Our target is the head-tail adaptor protein from Cytobacillus: MKKDKTGYIYTQVVLRDEEGNVITDDYGRPVMDYIPNIPFIIRSWQPYSPQMASDRYAIRVPEVNYRFFSDPDDRLDFKVRFSFRGNDYRIEYPLKYERHYEILITELKK

We start from this nanobody, with residues numbered sequentially along each chain: DVQLVESGGGLVQPGGSLRLSCAASESISSFFAMAWYRQGPGEQRELVAVITSGGRTGYADSVKGRFTISRDNAKNMVYLLMSNLRPEDTAVYYCNRPRGGPWGQGTQVTVSS

Modelled complex:
């Protein structure tokens, strides 16, 4: 049985009524949501630490709990939020190589 | 933050019906909008339906005429009545107060013969 490898990048969306009109609040502002929307493939997901980041990459990333690999994807950048297997994460440091990314992340607790 | 718990999903044959429920941990009467989303494996999360505090509704084109969103402020519940279900309606369904989460685990709907 294959394990789910799909993450979902959060994007902002505007809510619309049955006629397609933007729903606005009492002040005329668009009602918006952030949703875990755009799929991408996560590879080699593993626990990680600030010490491991210092040892391997010579960088200081104090809030790292995981690292994953991905194909190059400009949407995977600093502070981007995504969902994976029901949990939310933030990208703390994307190491961008020509043929792949190695991305250091922190889990966002509720 | 409000906590939302989805329920009512299951396995159903094409043409069948289900009613999804969303229980809120606090009063929803002051929430301007509540929404249902769905997401299949590897797919973008799709807005299915929205309802405002004034009762204005919106639906995705793919579900218009088949799905009905409603809210019961006294019970802190939001519902999605799904009729004439099709295999393409298969997804995990999530309710949400539009503000970017937190998200619950959702409720799985599977439409298969």
């Amino acid at each position: 049985m294959k394990k789910d490898k799909t993450g979902y990048i959060y994007t902002q969306v505007v809510l619309r009524d049955e006629e397609g009109n933007v729903i606005t609040d009492d002040y005329g502002r668009p009602v918006m949501d952030y949703i875990p929307n755009i799929p991408f493939i996560i590879r080699s997901w593993q626990p990680y630490s600030p010490q491991m980041a210092s040892d391997r990459y010579a960088i200081r990333v104090p809030e790292v709990n995981y690292r994953f690999f991905s194909d190059p994807d400009d949407r995977l950048d600093f502070k981007v939020r995504f969902s994976f297997r029901g949990n939310d994460y933030r990208i703390e440091y994307p190491l961008k190589y020509e043929r792949h990314y190695e991305i250091l992340i922190t889990e966002l607790k509720k | 933050d409000v906590q939302l718990v989805e329920s009512g999903g299951g396995l159903v044959q094409p043409g069948g019906s289900l009613r999804l429920s969303c229980a809120a941990s606090e009063s929803i009467s002051s929430f301007f909008a509540m929404a249902w989303y769905r997401q299949g494996p590897g797919e973008q999360r799709e807005l299915v339906a929205v309802i405002t505090s004034g009762g204005r509704t919106g639906y995705a084109d793919s579900v218009k005429g088949r799905f009905t969103i409603s809210r019961d402020n006294a019970k802190n519940m939001v519902y999605l009545l799904m009729s004439n279900l099709r295999p393409e309606d298969t997804a995990v369904y999530y309710c949400n107060r539009p503000r970017g989460g937190p998200w619950g685990q959702g409720t799985q709907v599977t439409v298969s013969s």

Every structure and every effect on binding here comes from a prediction model, so take them as presumably reasonable guesses rather than measurements.

We begin in the binder's CDR3 with N96->Y and R99->Y. Both original residues hydrogen bond to D33 on a target strand, R99 through its backbone. Together the mutations are predicted to be severely damaging. The model cannot place this design reliably, so we cannot tell which tyrosine is responsible, and the starting design remains the parent sequence.

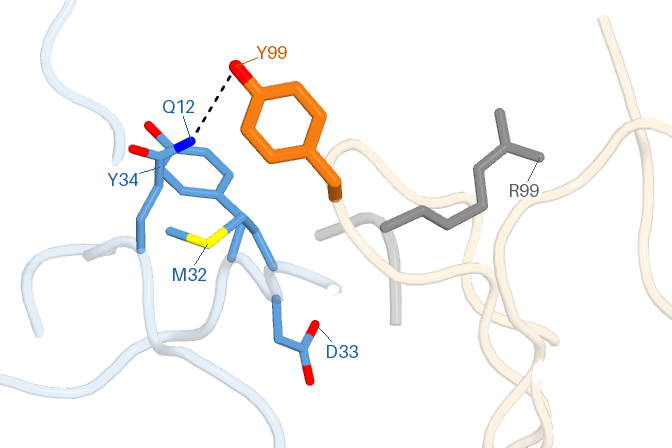
R99->Y beside target Q12, M32, D33 and Y34, with the old side chain in gray, the new one in orange and target residues in blue. Dashes in these pictures mark polar contacts in a single prediction; the text goes by what most predictions agree on, which may be fewer bonds.

Staying in CDR3, we try R97->N and P98->I. R97 only grazes target D33, while P98 rests against target L15 and D33. We expect a much weaker binder, and no dependable pose emerges. Proline restricts the backbone, so losing it may loosen the loop, though the arginine could matter too.

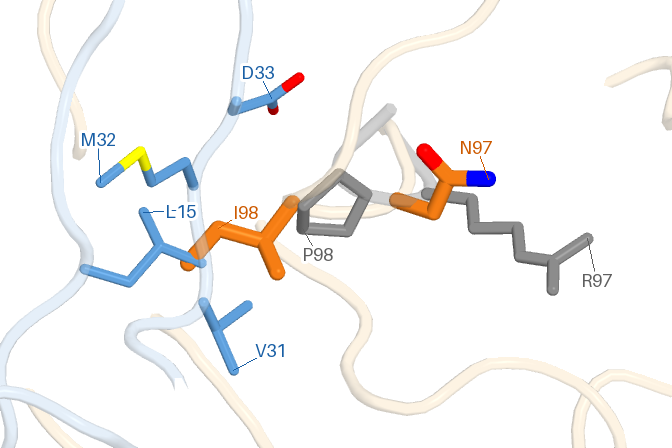
R97->N and P98->I, overlaid on the parent sequence's pose, with target L15, V31, M32 and D33.

Now to CDR2, with S53->R and G58->I. S53 has no lasting contact with the target, and G58 just brushes target R16, D17 and E18. This pair is predicted to boost binding, and the design becomes the parent sequence.

The binder settles into a shifted pose, with I58 against target I23 and R53 at the fringe of target D26 and Y27. Binder T52 leaves I23 to hydrogen bond with target D26, as does the backbone of G54. Binder R56 trades its salt bridge to target D17 for a hydrogen bond to the backbone of target T24, and framework Y37 stops packing against target D33. A new hydrophobic contact and a positive charge near an acidic loop could both help, but we cannot divide the credit.

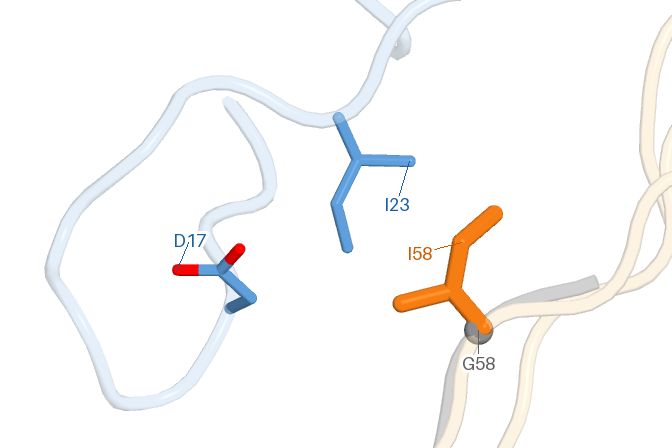
G58->I with target D17 and I23, the old binder superimposed on the new pose.

Back in CDR3 comes a single mutation, G100->R. The glycine hydrogen bonds to target D33 through its backbone. The prediction is that arginine sharply diminishes binding, and the pose becomes uncertain. A positive charge near an aspartate sounds attractive, but this position may need glycine's small size or its backbone freedom.

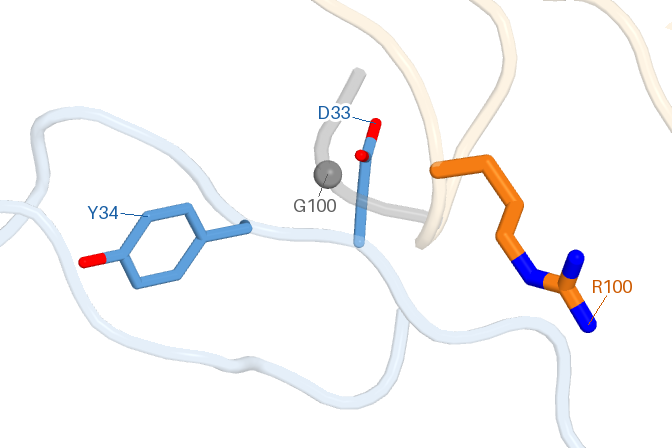
G100->R, superimposed on the parent sequence's pose, near target D33 and Y34.

Next we take R56->N and I58->V in CDR2. R56 hydrogen bonds to target T24 and to the backbone of T24 and D25, while I58 lies against target I23. The result is expected to be a far weaker binder, with no trustworthy placement. Both replacements are shorter, so they may fall short of the target loop, although neither is tested separately.

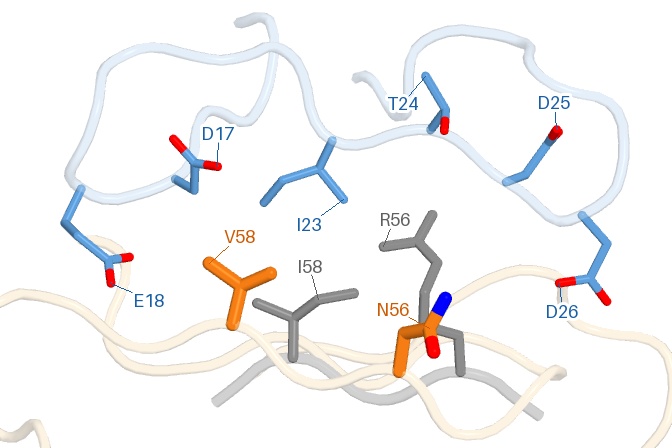
R56->N and I58->V alongside target D17, E18, I23, T24, D25 and D26.

This design combines G54->Y in CDR2 with R99->Y in CDR3. Both existing residues work through their main chains: G54 hydrogen bonds to target D26, and R99 to target D33 and the backbone of M32. The combination is predicted to be highly damaging. We have no reliable complex to inspect, but a large ring replacing glycine could crowd the CDR2 turn.

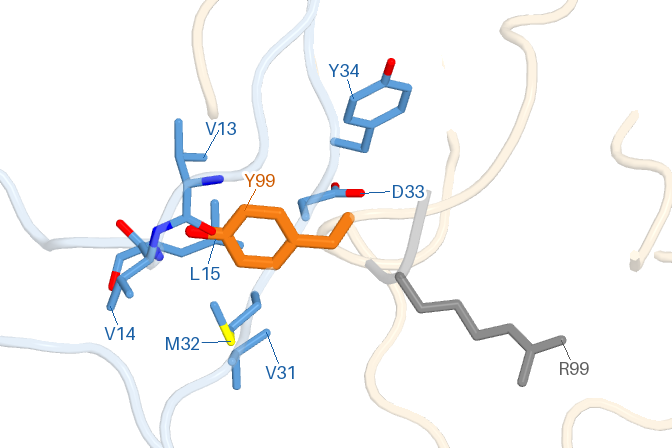
R99->Y, placed on the parent sequence's pose, with target V13, V14, L15 and V31 through Y34.

Now we pair R99->Y with V50->I in CDR2. V50 sits against target I23, and R99 makes those same backbone bonds to target M32 and D33. Binding is predicted to diminish greatly. The model settles on no clear arrangement, leaving us without contacts to explain why this pair fares poorly in this parent sequence.

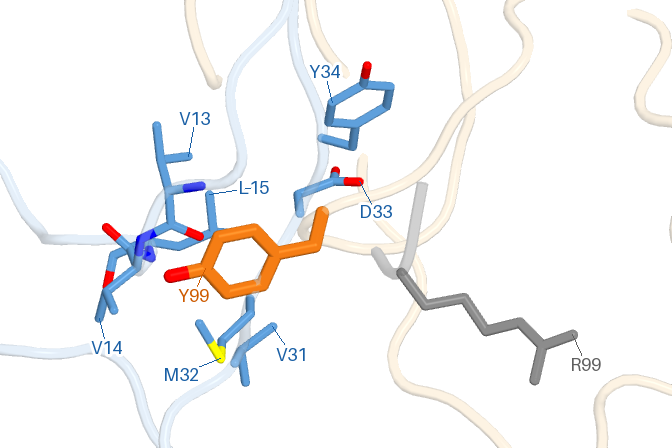
R99->Y near target V13, V14, L15 and V31 through Y34, overlaid on the parent sequence's pose.

What about N96->H on its own? In the current pose, this CDR3 asparagine makes only glancing contact with target D33. The design is expected to be a weaker binder, so we leave it behind.

H96 does hydrogen bond to D33 and pack against it, and the backbone of binder E43 gains a bond to target Y8. But binder V50 loses its packing with target I23, P98 with D33, and W103 with Y10. Binder R99 also ends up near target R29, positive against positive. The local gain seems to be outweighed by these costs elsewhere.

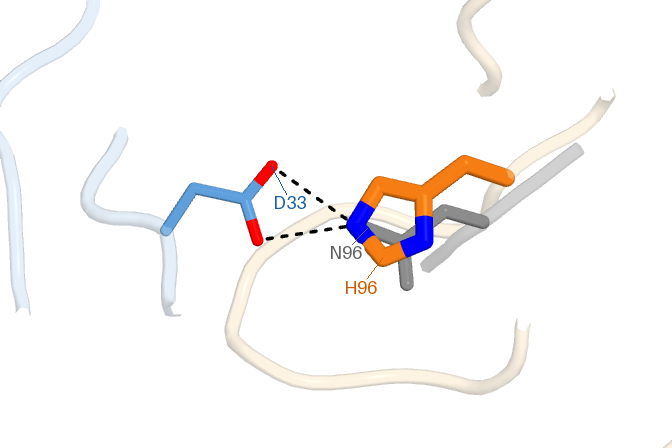
N96->H next to target D33.

Turning to CDR2, we combine V50->I and G54->Y. The valine contacts target I23, and the glycine's backbone bonds to target D26. Here the predicted effect is very damaging, with no well-defined pose. Both designs containing Y54 have fared badly, which casts suspicion on it without isolating it.

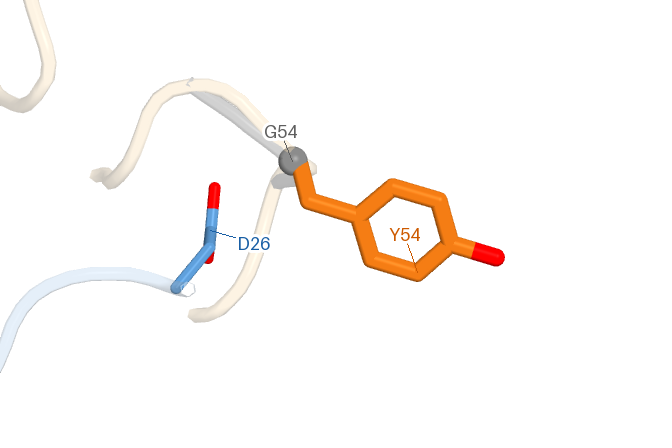
G54->Y by target D26, superimposed on the parent sequence's pose.

Then we have T52->S in CDR2 and P98->Q in CDR3. T52 hydrogen bonds to target D26, and P98 now nestles against target L15, V31 and D33. We expect a considerably weaker binder, and its position on the target is unresolved. Serine keeps the hydroxyl, so the likelier cause may be a flexible, polar glutamine in a largely hydrophobic spot.

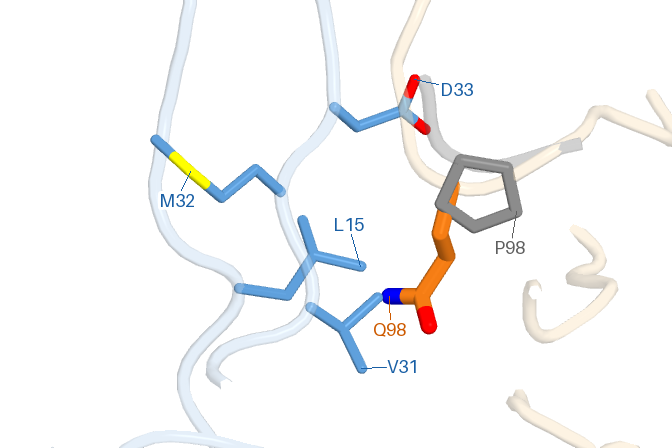
P98->Q, modelled on the parent sequence's pose, among target L15, V31, M32 and D33.

Within CDR3, we try R99->V and P102->W. R99 supplies backbone bonds to target M32 and D33, whereas P102 scarcely reaches target R81. These mutations are predicted to diminish binding drastically, and no convincing complex forms. Valine could in principle keep the backbone bonds, but its branching, or the exchange of proline for bulky tryptophan, may reshape the loop.

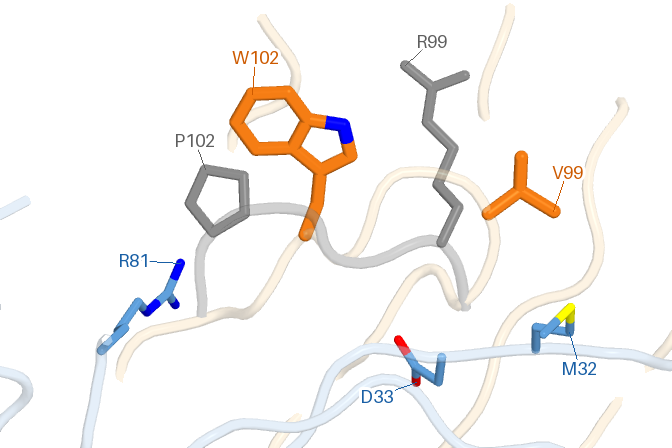
R99->V and P102->W with target M32, D33 and R81, overlaid on the parent sequence's pose.

Here is a single mutation in CDR2, I58->L, at a residue that leans on target I23. It is predicted to be severely damaging, and the model loses its confidence in the pose. Leucine has the same atoms as isoleucine but branches farther from the backbone. So this site appears to depend on shape as well as hydrophobicity.

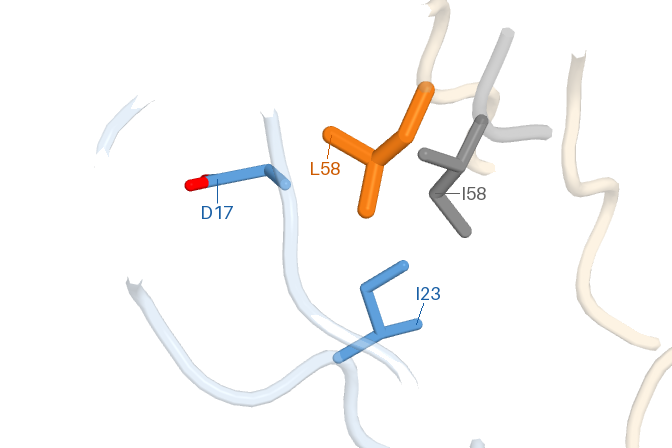
I58->L beside target D17 and I23.

Our next mutations are F32->W in CDR1 and P98->Y in CDR3. F32 lies against target Y27 and R29, and P98 against target L15, V31 and D33. A much weaker binder is expected, with no reliable pose. Either larger ring might crowd the interface. Every design replacing P98 has done poorly, though always with a second mutation present.

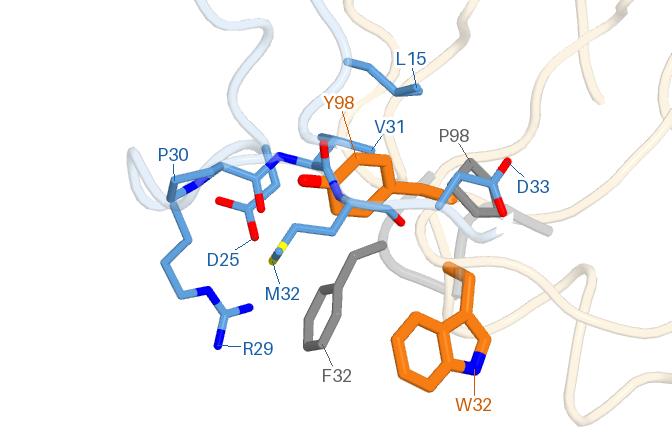
F32->W and P98->Y, placed on the parent sequence's pose, with target L15, D25 and R29 through D33.

In CDR2 we now make T52->R and R56->I. T52 hydrogen bonds to target D26, and R56 to target T24 and the backbone of T24 and D25. The pair is predicted to diminish binding substantially, leaving the placement uncertain. Isoleucine's side chain cannot make hydrogen bonds, and an arginine at 52 may be too long to take over threonine's job.

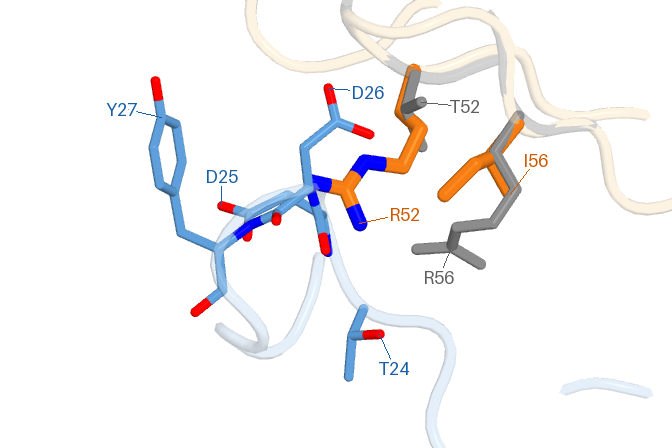
T52->R and R56->I along target T24, D25, D26 and Y27, superimposed on the parent sequence's pose.

Now we bring together V50->I and N96->H. In the parent sequence, V50 contacts target I23 and N96 only skims target D33. This combination is predicted to be advantageous, and we carry both mutations forward.

H96 hydrogen bonds to D33 while I50 holds on to I23. Binder R99 gains a salt bridge to target D25, and the backbone of E43 bonds to target Y8. Binder F32 swaps target Y27 for V31, while L47 loses target L15 and P98 loses V31. Recall that histidine alone cost position 50 its contact with I23. Isoleucine's extra carbon plausibly bridges that gap, turning an unfavorable mutation into part of a favorable pair.

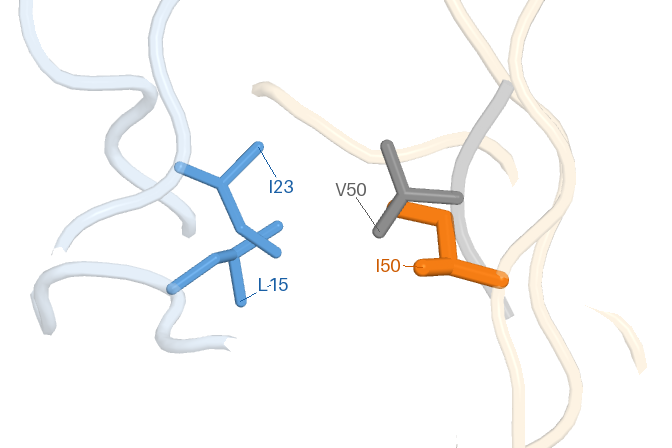
V50->I with target L15 and I23.

On this parent sequence we try R99->Y alone. The arginine has its salt bridge to target D25, plus the backbone bonds to target M32 and D33. The design is expected to be a stronger binder, and it becomes our new parent sequence.

Y99 gives up the salt bridge but keeps the backbone bonds and lays its ring against target V31 and M32. Binder P98 regains V31, while F32 loses target D25 and V31. Hydrophobic packing seems to be worth more here than the charge pair. Notice that the earlier design with I50 and Y99 differs from this one only at position 96, so H96 appears to be what lets that pair work.

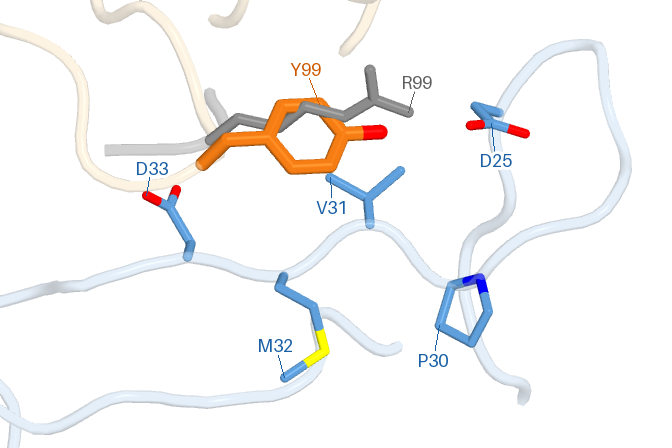
R99->Y near target D25, P30, V31, M32 and D33.

Continuing in CDR3, we make Y99->F and G100->D. Y99 covers target V31 and M32 and bonds to M32 and D33 through its backbone, while the backbone of G100 also bonds to D33. The change is predicted to be strongly damaging.

F99 now packs against target Q12, M32, D33 and Y34 without those backbone bonds, and D100 keeps no stable contact. Binder P98 exchanges target V31 for D33. Aspartate may be repelled by D33, but since arginine also fared badly at 100, losing glycine may be the deeper problem. We cannot judge the missing tyrosine hydroxyl separately.

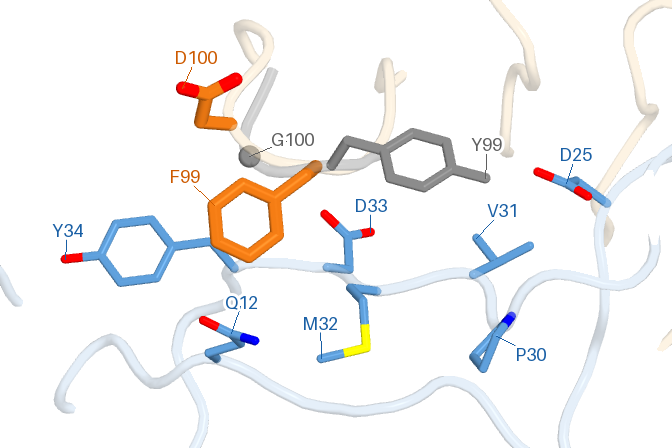
Y99->F and G100->D with target Q12, D25 and P30 through Y34.

The best design overall therefore carries V50->I, S53->R, G58->I, N96->H and R99->Y. It has a confidently modelled interface and is expected to be a far stronger binder than our starting point. Here is its sequence: DVQLVESGGGLVQPGGSLRLSCAASESISSFFAMAWYRQGPGEQRELVAIITRGGRTIYADSVKGRFTISRDNAKNMVYLLMSNLRPEDTAVYYCHRPYGGPWGQGTQVTVSS

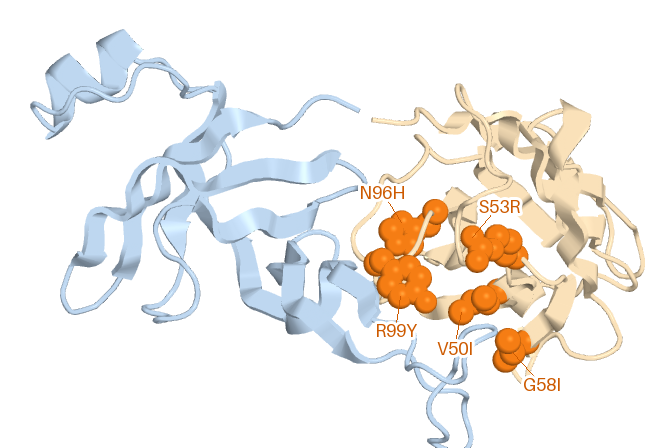
The whole final complex, with the target in pale blue, the binder in pale orange and side chains that differ from the start as orange spheres.

So what does this target want? Along its strand at M32 and D33, the predictions favor backbone hydrogen bonds from binder positions 99 and 100, with glycine at 100. They favor histidine at 96 bonding to target D33, and proline at 98 and tyrosine at 99 packing against target V31. Framework residues, which we never varied, extend this surface: Y37 bonds to target D33, W103 covers target I35 and P36, and Q44 meets target Y8 and N37.

On the neighboring target loop, the predictions favor isoleucines at binder positions 50 and 58 against I23. The polar stretch from target T24 to Y27 takes hydrogen bonds from binder T52, R53, R56 and the backbone of G54, with F32 resting on Y27.

The predictions argue against leucine at 58 and arginine at 100. Less directly, since those mutations came in pairs, they discourage an acid at 100, a bulky ring at 54, and replacing R56 or P98. And they favor I50, H96 and Y99 as a set, because a side chain that looks damaging in one parent sequence can be advantageous once its partners are in place.